# Nanobody replacements at a helix and strand surface of a 2'-5' RNA ligase family protein

The surface covered on the target, a 2'-5' RNA ligase family protein, has two neighbouring parts. A helix presents glutamates, a valine, an arginine and a histidine. Beside it, strands offer more histidines and a run of small residues with accessible backbone, leading into a loop.

Target sequence: MYLVHTHLELPSGEELPQNIRALVRSAIVSRDLVEHVAVHPTPPSHLTLGFYLLTESLDEAEERAVRVCHRLLCDVPQLATARLTGAGVPLMPLAFAPHRVD

Starting nanobody (VHH) sequence: QWQLVESGGGLVQAGGSLRLSCTASGFTFSKYWMGWYRQTAGNEREWVALIFTSGGAIYADSVKGRFTISRDNAKNTVYLQMNSLKPEDTAVYYCTAQRPGREWRPDDGYWGQGTPVTVSS

Structure prediction before any mutation:
Amino acid sequence: MYLVHTHLELPSGEELPQNIRALVRSAIVSRDLVEHVAVHPTPPSHLTLGFYLLTESLDEAEERAVRVCHRLLCDVPQLATARLTGAGVPLMPLAFAPHRVD
Amino acid sequence: QWQLVESGGGLVQAGGSLRLSCTASGFTFSKYWMGWYRQTAGNEREWVALIFTSGGAIYADSVKGRFTISRDNAKNTVYLQMNSLKPEDTAVYYCTAQRPGREWRPDDGYWGQGTPVTVSS
């Protein structure tokens, strides 16, 4: 299982809705092949999504995370103005965040 | 060290086509995601397209169906085929390379110097 983060930023003067966690979780569909999504808002305008993915490789997990994140930007109106500012495996988790092939 | 060199920009009439190229050196091209951004005067760079190491691609909504990104790993080159060009596509186009497997930050990628594209009406 891999954990991949994507980092989103809303334009200046725009704020994340209070229900952003529910909006993101309800927008994940089975064809996304995401085991779990962790939603980490940093108000007013920063959002980090943690995608938990079962893939054969890290490269495949990273691609899927970015594809799903891009679909969310297209499909969730409250995120339509957001920009993807970063993606990848967390470098320094507070615990052993798994960065594993198996 | 590493280098990204864009080419193929120029002046074209609306409805026309251009093909941009970006040739890479100094890193293992096949291990990098390749992308295109564009910038108009007084604005931030706008993402246009991204091609993964798998060959899969994603596009900004403003160019979807008109632009195609592709790569040739044997030539260390990424392409942007731009069809049905509009005056709104006028910008400086930048090639970028980013390595997956590390947390990405805005300044972590490699960037070219840009190739200007002007679409006249």

Nothing here is measured in the laboratory: structures are predicted, and each outcome is a computed judgement of the interface. Numbering is sequential along each chain and follows no antibody scheme.

The starting binder uses its variable loops, CDR1, CDR2 and CDR3, and some framework. Its Trp33 and Phe52 lie against the target helix around Glu63 and Val66, while its Trp47 and Ile58 meet target His70. In CDR3, Trp104 rests along the target strand from Leu84 to Ala87. Each trial alters the best design so far, called the template, and is compared with it.

## Trial 1: p.Phe52Asn + p.Ile58Phe + p.Glu103Thr

These replacements make a far poorer predicted binder, so the starting design remains the template. In CDR2, Phe52 normally covers target Glu63, Val66 and Arg67, and Ile58 meets target His70. In CDR3, Glu103 lies against target His7. The variant cannot be placed reliably, leaving no new contacts to inspect. Losing a ring at 52 or adding bulk at 58 could spoil the fit to the helix, but the effects cannot be separated.

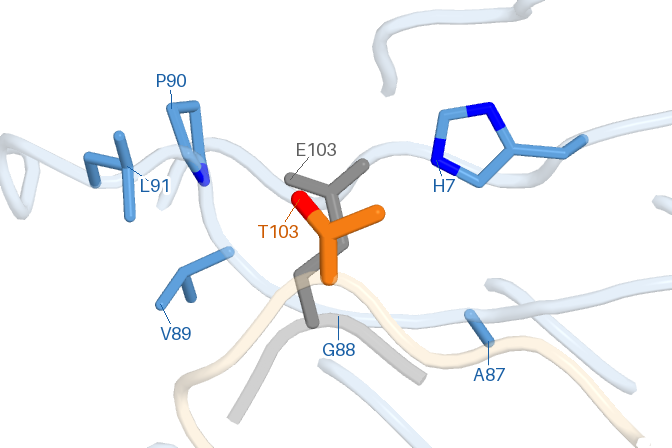
The binder's p.Glu103Thr replacement, old side chain in gray and new in orange, with target His7 and Ala87 through Leu91 in blue. Throughout, dashed lines are the polar contacts of just the one model drawn; some don't hold up in repeat predictions, and the text doesn't count them.

## Trial 2: p.Arg102Gly + p.Arg105Tyr + p.Pro106Ile

This CDR3 variant is a far better predicted binder and becomes the template. Previously, both arginines only graze the target and Pro106 has no lasting contact. Now the Gly102 backbone hydrogen bonds to target Glu62, and Tyr105 rests on target His7 and Gly86. Ile106 lies against target Thr85 and bonds to it backbone to backbone, although binder Trp104 leaves target Leu84.

Proline lacks a backbone amide hydrogen, so replacing it may help the loop pair with the strand, while glycine may ease a turn. The gain belongs to the set as a whole.

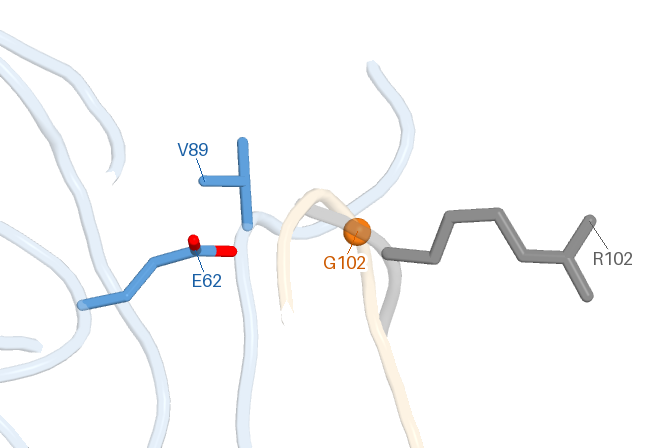
The binder's p.Arg102Gly replacement with target Glu62 and Val89.

## Trial 3: p.Ser54Tyr

Tyrosine at CDR2 position 54 gives a much poorer predicted binder, and serine stays. The small serine hydrogen bonds to target Glu63, whereas tyrosine only leans against it. Binder Gly102 also loses its bond to target Glu62. Both side chains carry a hydroxyl, but tyrosine probably holds it too far out to serve the same carboxylate.

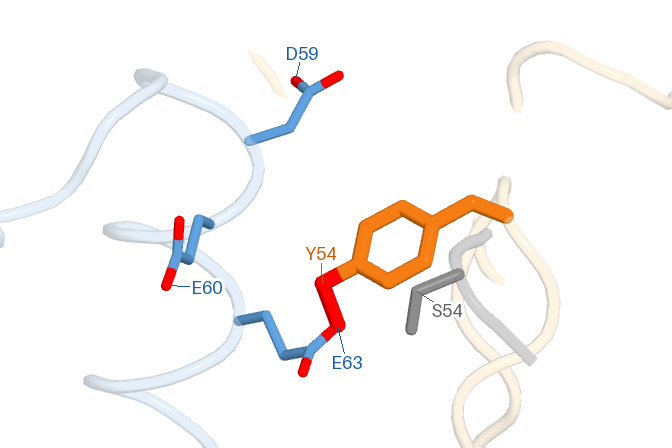
The binder's p.Ser54Tyr replacement with target Asp59, Glu60 and Glu63.

## Trial 4: p.Tyr105Leu

With leucine at 105, the design is a far poorer predicted binder and is set aside. The template's tyrosine lies against target His7 and Gly86, while leucine only brushes these residues and Thr85. Hydrophobic character alone appears insufficient here. A flat ring may suit this part of CDR3 better than a branched side chain.

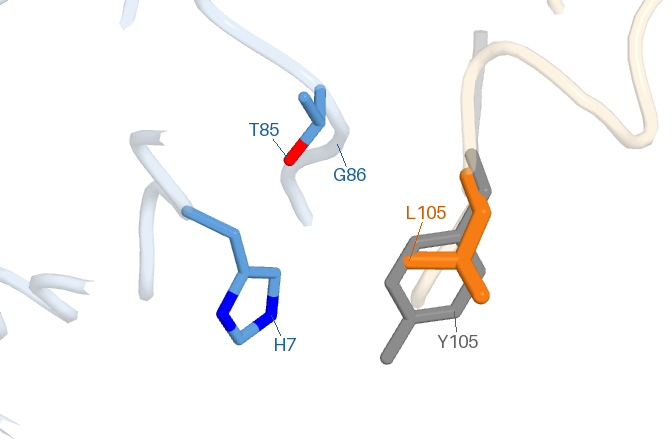
The binder's p.Tyr105Leu replacement with target His7, Thr85 and Gly86.

## Trial 5: p.Ile58Asp + p.Gly101Lys + p.Tyr105Thr

The combination is a poorer predicted binder, leaving the template unchanged. Binder Asp58 stays against target His70 and adds a hydrogen bond to it, but lacks isoleucine's contact with target Arg67. In CDR3, positions 101 and 102 lose their backbone bonds to target Glu62, and the new lysine finds no stable partner. Thr105 merely skims target Thr85 and Gly86. The added bond seems unable to offset these scattered losses.

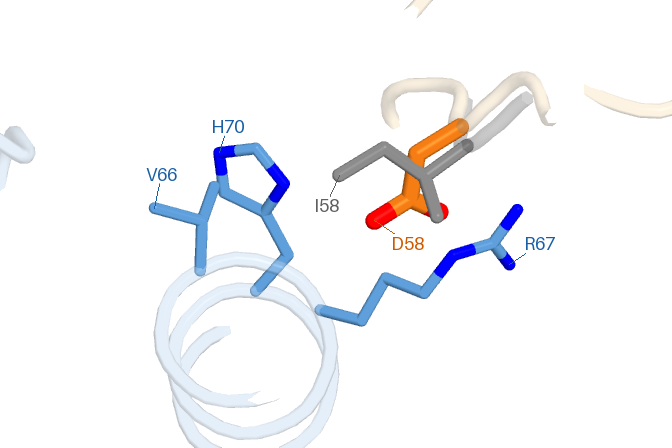
The binder's p.Ile58Asp replacement with target Val66, Arg67 and His70.

## Trial 6: p.Tyr105Arg

Restoring the original arginine at 105 yields a far poorer predicted binder, so tyrosine is kept. Arginine makes only glancing contact with target His7, Thr85 and Gly86, and a backbone bond gained from binder Tyr59 to target His70 does not compensate. This reversal isolates part of trial 2: Tyr105 matters in this template, whether through its own contacts or by shaping the loop.

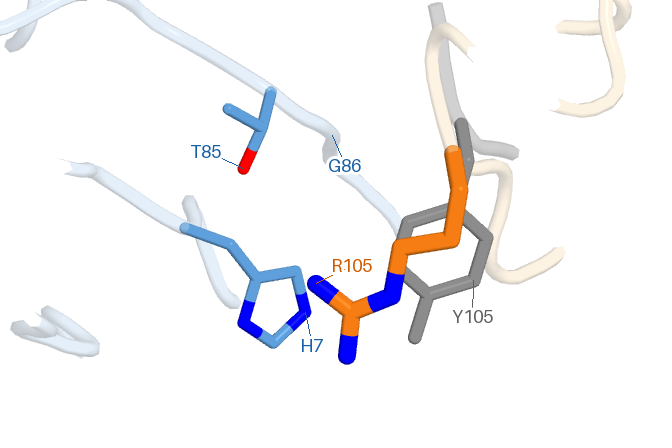
The binder's p.Tyr105Arg replacement with target His7, Thr85 and Gly86.

## Trial 7: p.Trp33Val

Exchanging this CDR1 tryptophan for valine produces a much poorer predicted binder, which is dropped. The broad indole ring spans target Glu62, Glu63 and Val66, and valine keeps none of those contacts, presumably for lack of reach. Binder Gly102 also lets go of target Glu62. New hydrogen bonds, from binder Thr53 to target Asp59 and from the binder's Ala57 backbone to target Arg67, fail to rescue the design. Even acidic surfaces can suit a ring, because glutamate has a nonpolar stem beneath its charge.

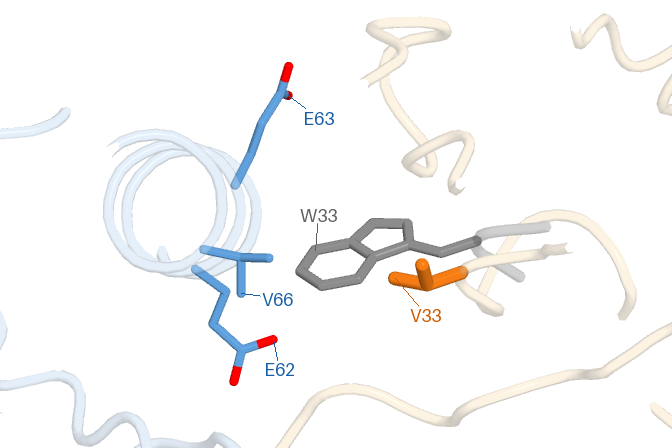
The binder's p.Trp33Val replacement with target Glu62, Glu63 and Val66.

## Trial 8: p.Pro100Asn

Asparagine at CDR3 position 100 makes a far poorer predicted binder and is not retained. Proline hardly reaches target Glu62, whereas asparagine hydrogen bonds to target Asp59, and the binder's Tyr59 backbone gains a bond to target His70. Against that, framework Asp61 leaves target Cys74 and binder Gly102 loses its bond to target Glu62. The loop may settle less favorably, but this exchange of contacts does not clearly explain so large a decline.

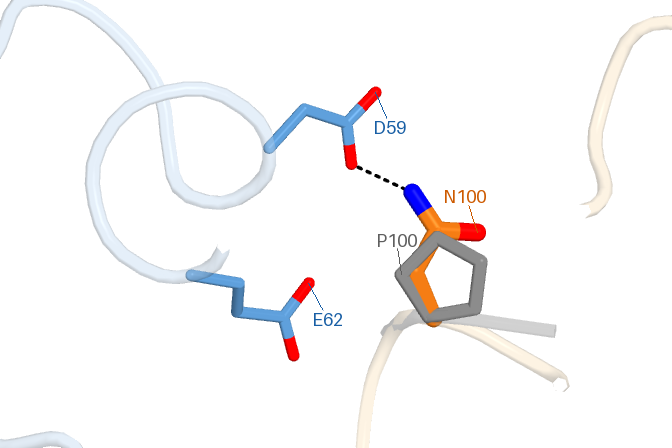
The binder's p.Pro100Asn replacement with target Asp59 and Glu62.

## Trial 9: p.Gly56Asp + p.Gln98Leu + p.Glu103Tyr

Together these give a far poorer predicted binder, and the template stands. Where CDR2 Gly56 only grazes the helix, aspartate forms a salt bridge with target Arg67 but also approaches the like charge of target Glu63. Binder position 98 has no lasting contact before or after.

The template's Glu103 touches and hydrogen bonds to target His7. Tyrosine bonds to both target His5 and His7 and extends over Ala87 and Gly88. Nearby, binder Trp104 regains target Leu84, while Gly102 and Tyr105 lose target Glu62 and Gly86, respectively. Charge repulsion or an altered loop could be responsible, but this trial alone cannot say.

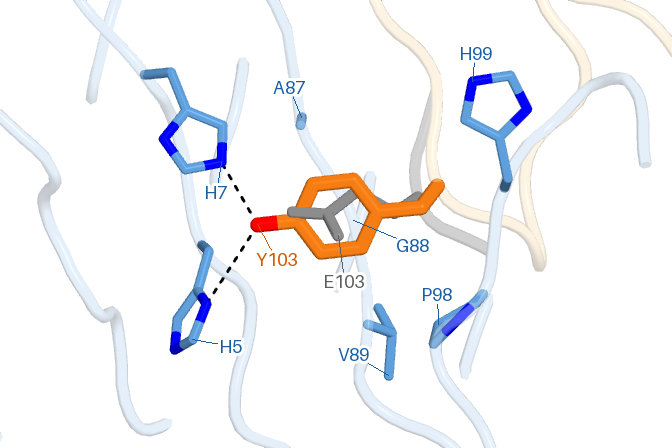
The binder's p.Glu103Tyr replacement with target residues including His5, His7, Ala87 and Gly88.

## Trial 10: p.Met34Ile + p.Trp104Gly + p.Ile106Pro

A much poorer predicted binder results, and none of the replacements is kept. In the template, Trp104 and Ile106 lie along the strand and pair their backbones with target Ala87 and Thr85. Neither Gly104 nor Pro106 holds a contact, and CDR1 position 34 has none in either form. The binder shifts, meeting target Leu91 and Met92 while losing contacts with Glu62, Arg67 and Cys74. Disrupted strand pairing is a likely cause, since glycine removes the large ring and proline removes a backbone donor.

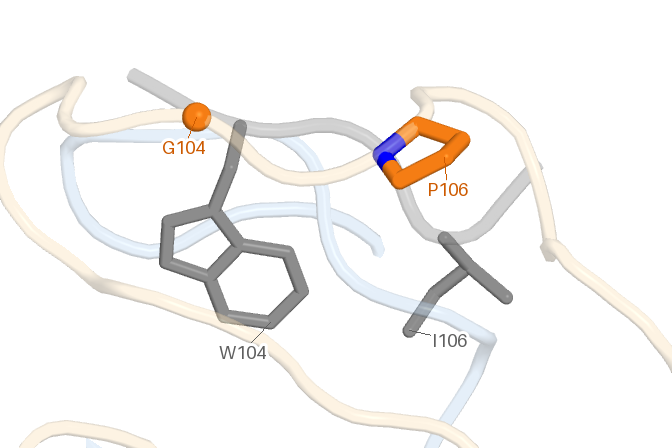
The binder's p.Trp104Gly + p.Ile106Pro replacements, with the old binder laid onto the new pose and no target residue near enough to draw.

## Trial 11: p.Gln98Glu

Glutamate at 98 makes the design a far poorer predicted binder, so glutamine remains. Neither residue holds a target contact, yet the pose changes. Binder Gly101 and Gly102 lose their bonds to target Glu62, and Glu103 loses its bond to target His7, while Pro100 settles against that same Glu62. The effect appears indirect: exchanging a neutral amide for a charge of similar size may disturb how CDR3 is supported.

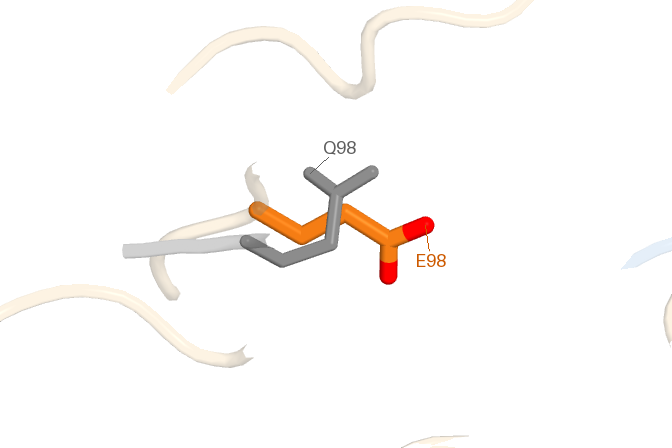
The binder's p.Gln98Glu replacement, with no target residue near enough to draw.

## Trial 12: p.Phe52Gln + p.Ser54Lys + p.Trp104Phe

This variant is a far poorer predicted binder and is discarded. It has no dependable modelled position, so only the old contacts are known. The replacements affect the Phe52 ring on the target helix, the Ser54 bond to target Glu63, and the Trp104 contact with target Gly86 and Ala87. Disturbing both parts of the interface at once may be too much, though no single replacement can be blamed.

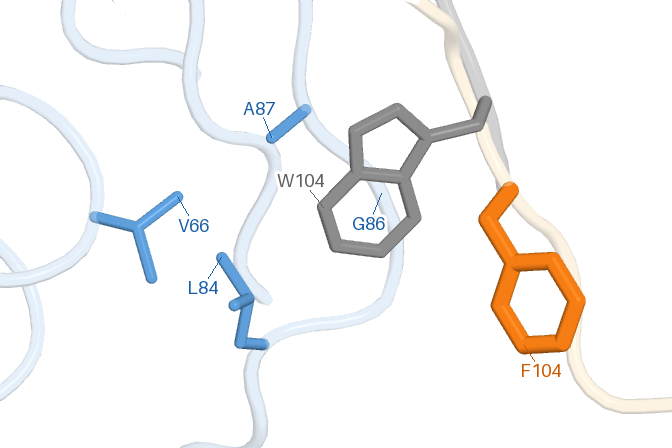
The binder's p.Trp104Phe replacement, with the variant laid onto the earlier design's pose beside target Val66, Leu84, Gly86 and Ala87.

## Trial 13: p.Ile58Tyr

Tyrosine at 58 is enough to give a much poorer predicted binder, and isoleucine stays. Ile58 fits against target Arg67 and His70, whereas the variant finds no convincing placement. The space beside the helix may be too tight for a ring, which would also fit the result with Phe58 in trial 1.

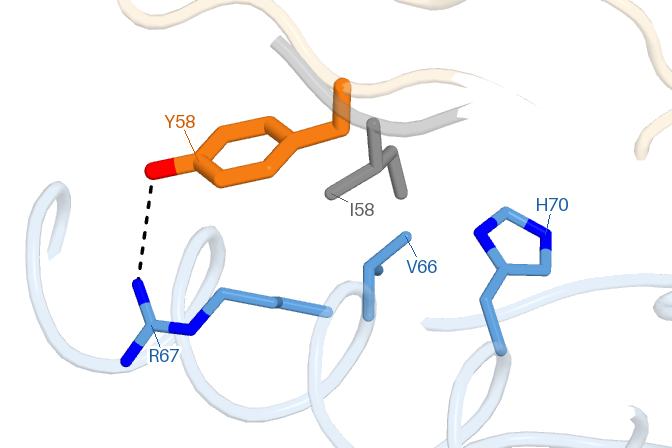
The binder's p.Ile58Tyr replacement with target Val66, Arg67 and His70.

## Trial 14: p.Phe52Leu + p.Ile58Tyr + p.Tyr105Phe

The set yields a far poorer predicted binder and is not carried forward. The template's Phe52 and Ile58 cover the helix and its Tyr105 meets target His7 and Gly86, but the variant's placement is too uncertain for comparison. Because p.Ile58Tyr has this effect by itself, the trial says little about leucine at 52 or the need for the hydroxyl at 105.

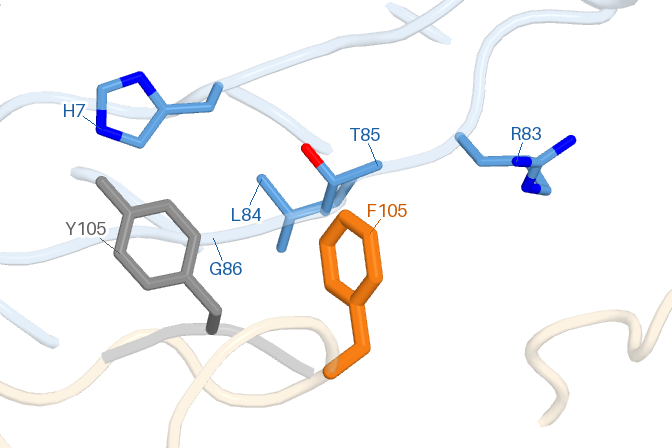
The binder's p.Tyr105Phe replacement, with the variant laid onto the earlier design's pose beside target His7 and Arg83 through Gly86.

## Trial 15: p.Ile58Val + p.Pro100His + p.Glu103Asn

This design is about as good a predicted binder as the template, which stays in place. Val58 preserves isoleucine's contacts with target Arg67 and His70, and His100 hydrogen bonds to target Glu62, which proline only brushes. Asn103 gives up target His7 and skims the region around Gly88. Binder Trp104 and Ile106 gain target Val66 and Leu84, respectively.

Gains and losses may cancel. Binder Gly102 also loses its bond to target Glu62, and Tyr105 leaves target His7 and Gly86, suggesting that those particular contacts are dispensable.

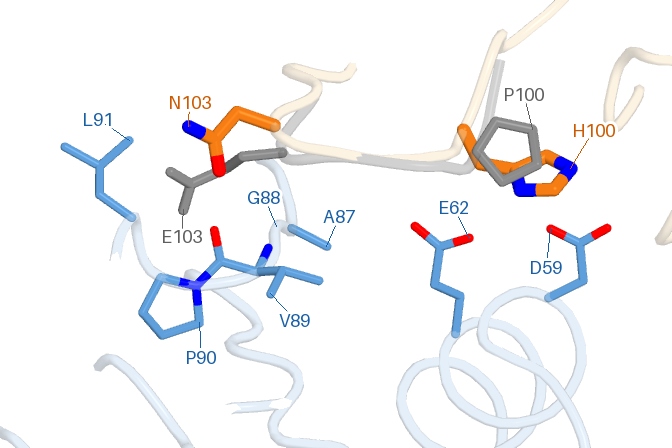
The binder's p.Pro100His + p.Glu103Asn replacements with target Asp59, Glu62 and Ala87 through Leu91.

## Trial 16: p.Gln98Leu + p.Gly102Arg + p.Gly109Leu

These CDR3 replacements give a poorer predicted binder and are left behind. Arg102 lacks glycine's backbone bond to target Glu62 and only grazes the surface, while positions 98 and 109 make no lasting contact in either design. Binder Tyr105 loses target Gly86, and contacts gained with target His70, Leu84 and Gly88 do not make up the difference. Larger residues may restrict the loop's shape, but their separate effects are unknown.

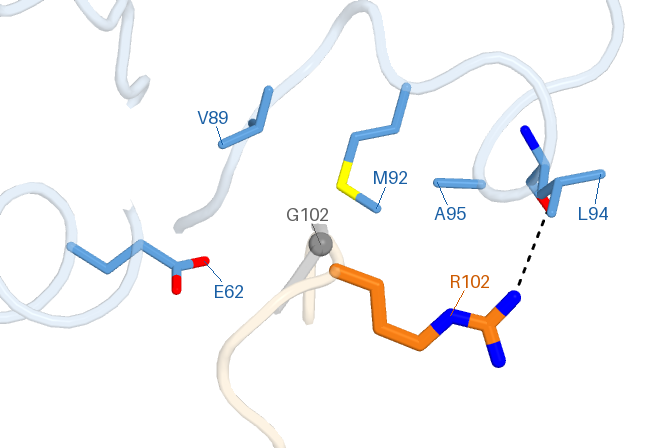
The binder's p.Gly102Arg replacement with target residues including Glu62, Val89 and Met92.

## Trial 17: p.Glu103Tyr

On its own, tyrosine at 103 makes a better predicted binder, which becomes the template. It keeps glutamate's hydrogen bond to target His7 and spreads across target His5, His7, Ala87, Gly88 and Val89. A ring with a polar tip seems well matched to this patch of histidines and small residues.

The neighbours adjust. Binder Gly102 trades its bond to target Glu62 for backbone pairing with Val89, Trp104 gains target Glu62 and Gly88, and Tyr105 leaves target His7 and Gly86. Trial 9 contains the same replacement, so its decline points to p.Gly56Asp, p.Gln98Leu or their interplay with the tyrosine.

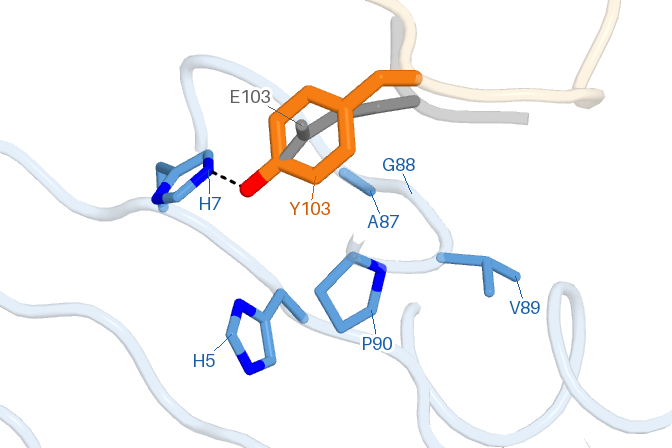
The binder's p.Glu103Tyr replacement with target His5, His7 and Ala87 through Pro90.

## The final design: p.Arg102Gly + p.Glu103Tyr + p.Arg105Tyr + p.Pro106Ile

The best design combines the replacements of trials 2 and 17, all in CDR3. It is a far better predicted binder than the start, with a confidently modelled interface.

Final sequence: QWQLVESGGGLVQAGGSLRLSCTASGFTFSKYWMGWYRQTAGNEREWVALIFTSGGAIYADSVKGRFTISRDNAKNTVYLQMNSLKPEDTAVYYCTAQRPGGYWYIDDGYWGQGTPVTVSS

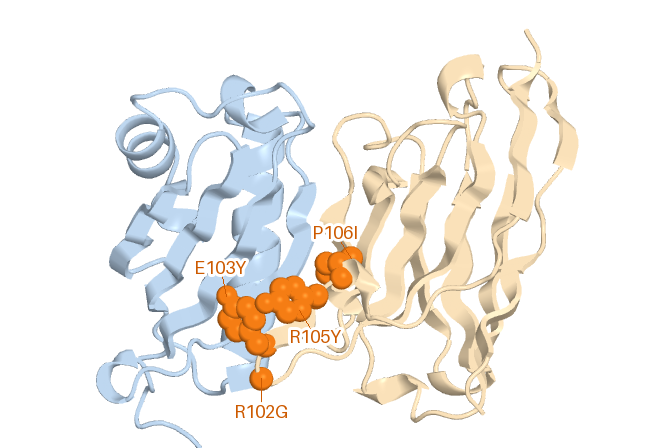
The whole final complex, with the target pale blue, the binder pale orange and side chains that differ from the start as orange spheres.

## What this target wants from a binder

Along the target helix, the predictions favor a broad ring at binder position 33, a small hydrogen bonding serine at 54 facing target Glu63, and a compact aliphatic side chain at 58. Binder Phe52 also covers the helix, although it is never replaced alone. Framework Glu44 forms a salt bridge with target Arg83, and framework Trp47 and Asp61 meet target His70 and Cys74, but their importance is untested.

Along the strand and adjoining loop, the predictions favor backbone pairing of binder Gly102, Trp104 and Ile106 with target Val89, Ala87 and Thr85, respectively, while the Gly101 backbone holds target Glu62. Tyrosine is favored at 103, over target His5 and His7. It is also favored over leucine or arginine at 105, perhaps for loop shape, since the final contacts do not explain that preference.

The predictions argue against bulky rings at binder positions 54 and 58, a small side chain at 33, asparagine at 100, and a negative charge at 98, even though that position has no lasting target contact. They favor preserving the helix coverage and strand pairing over adding a hydrogen bond at the expense of the surrounding fit.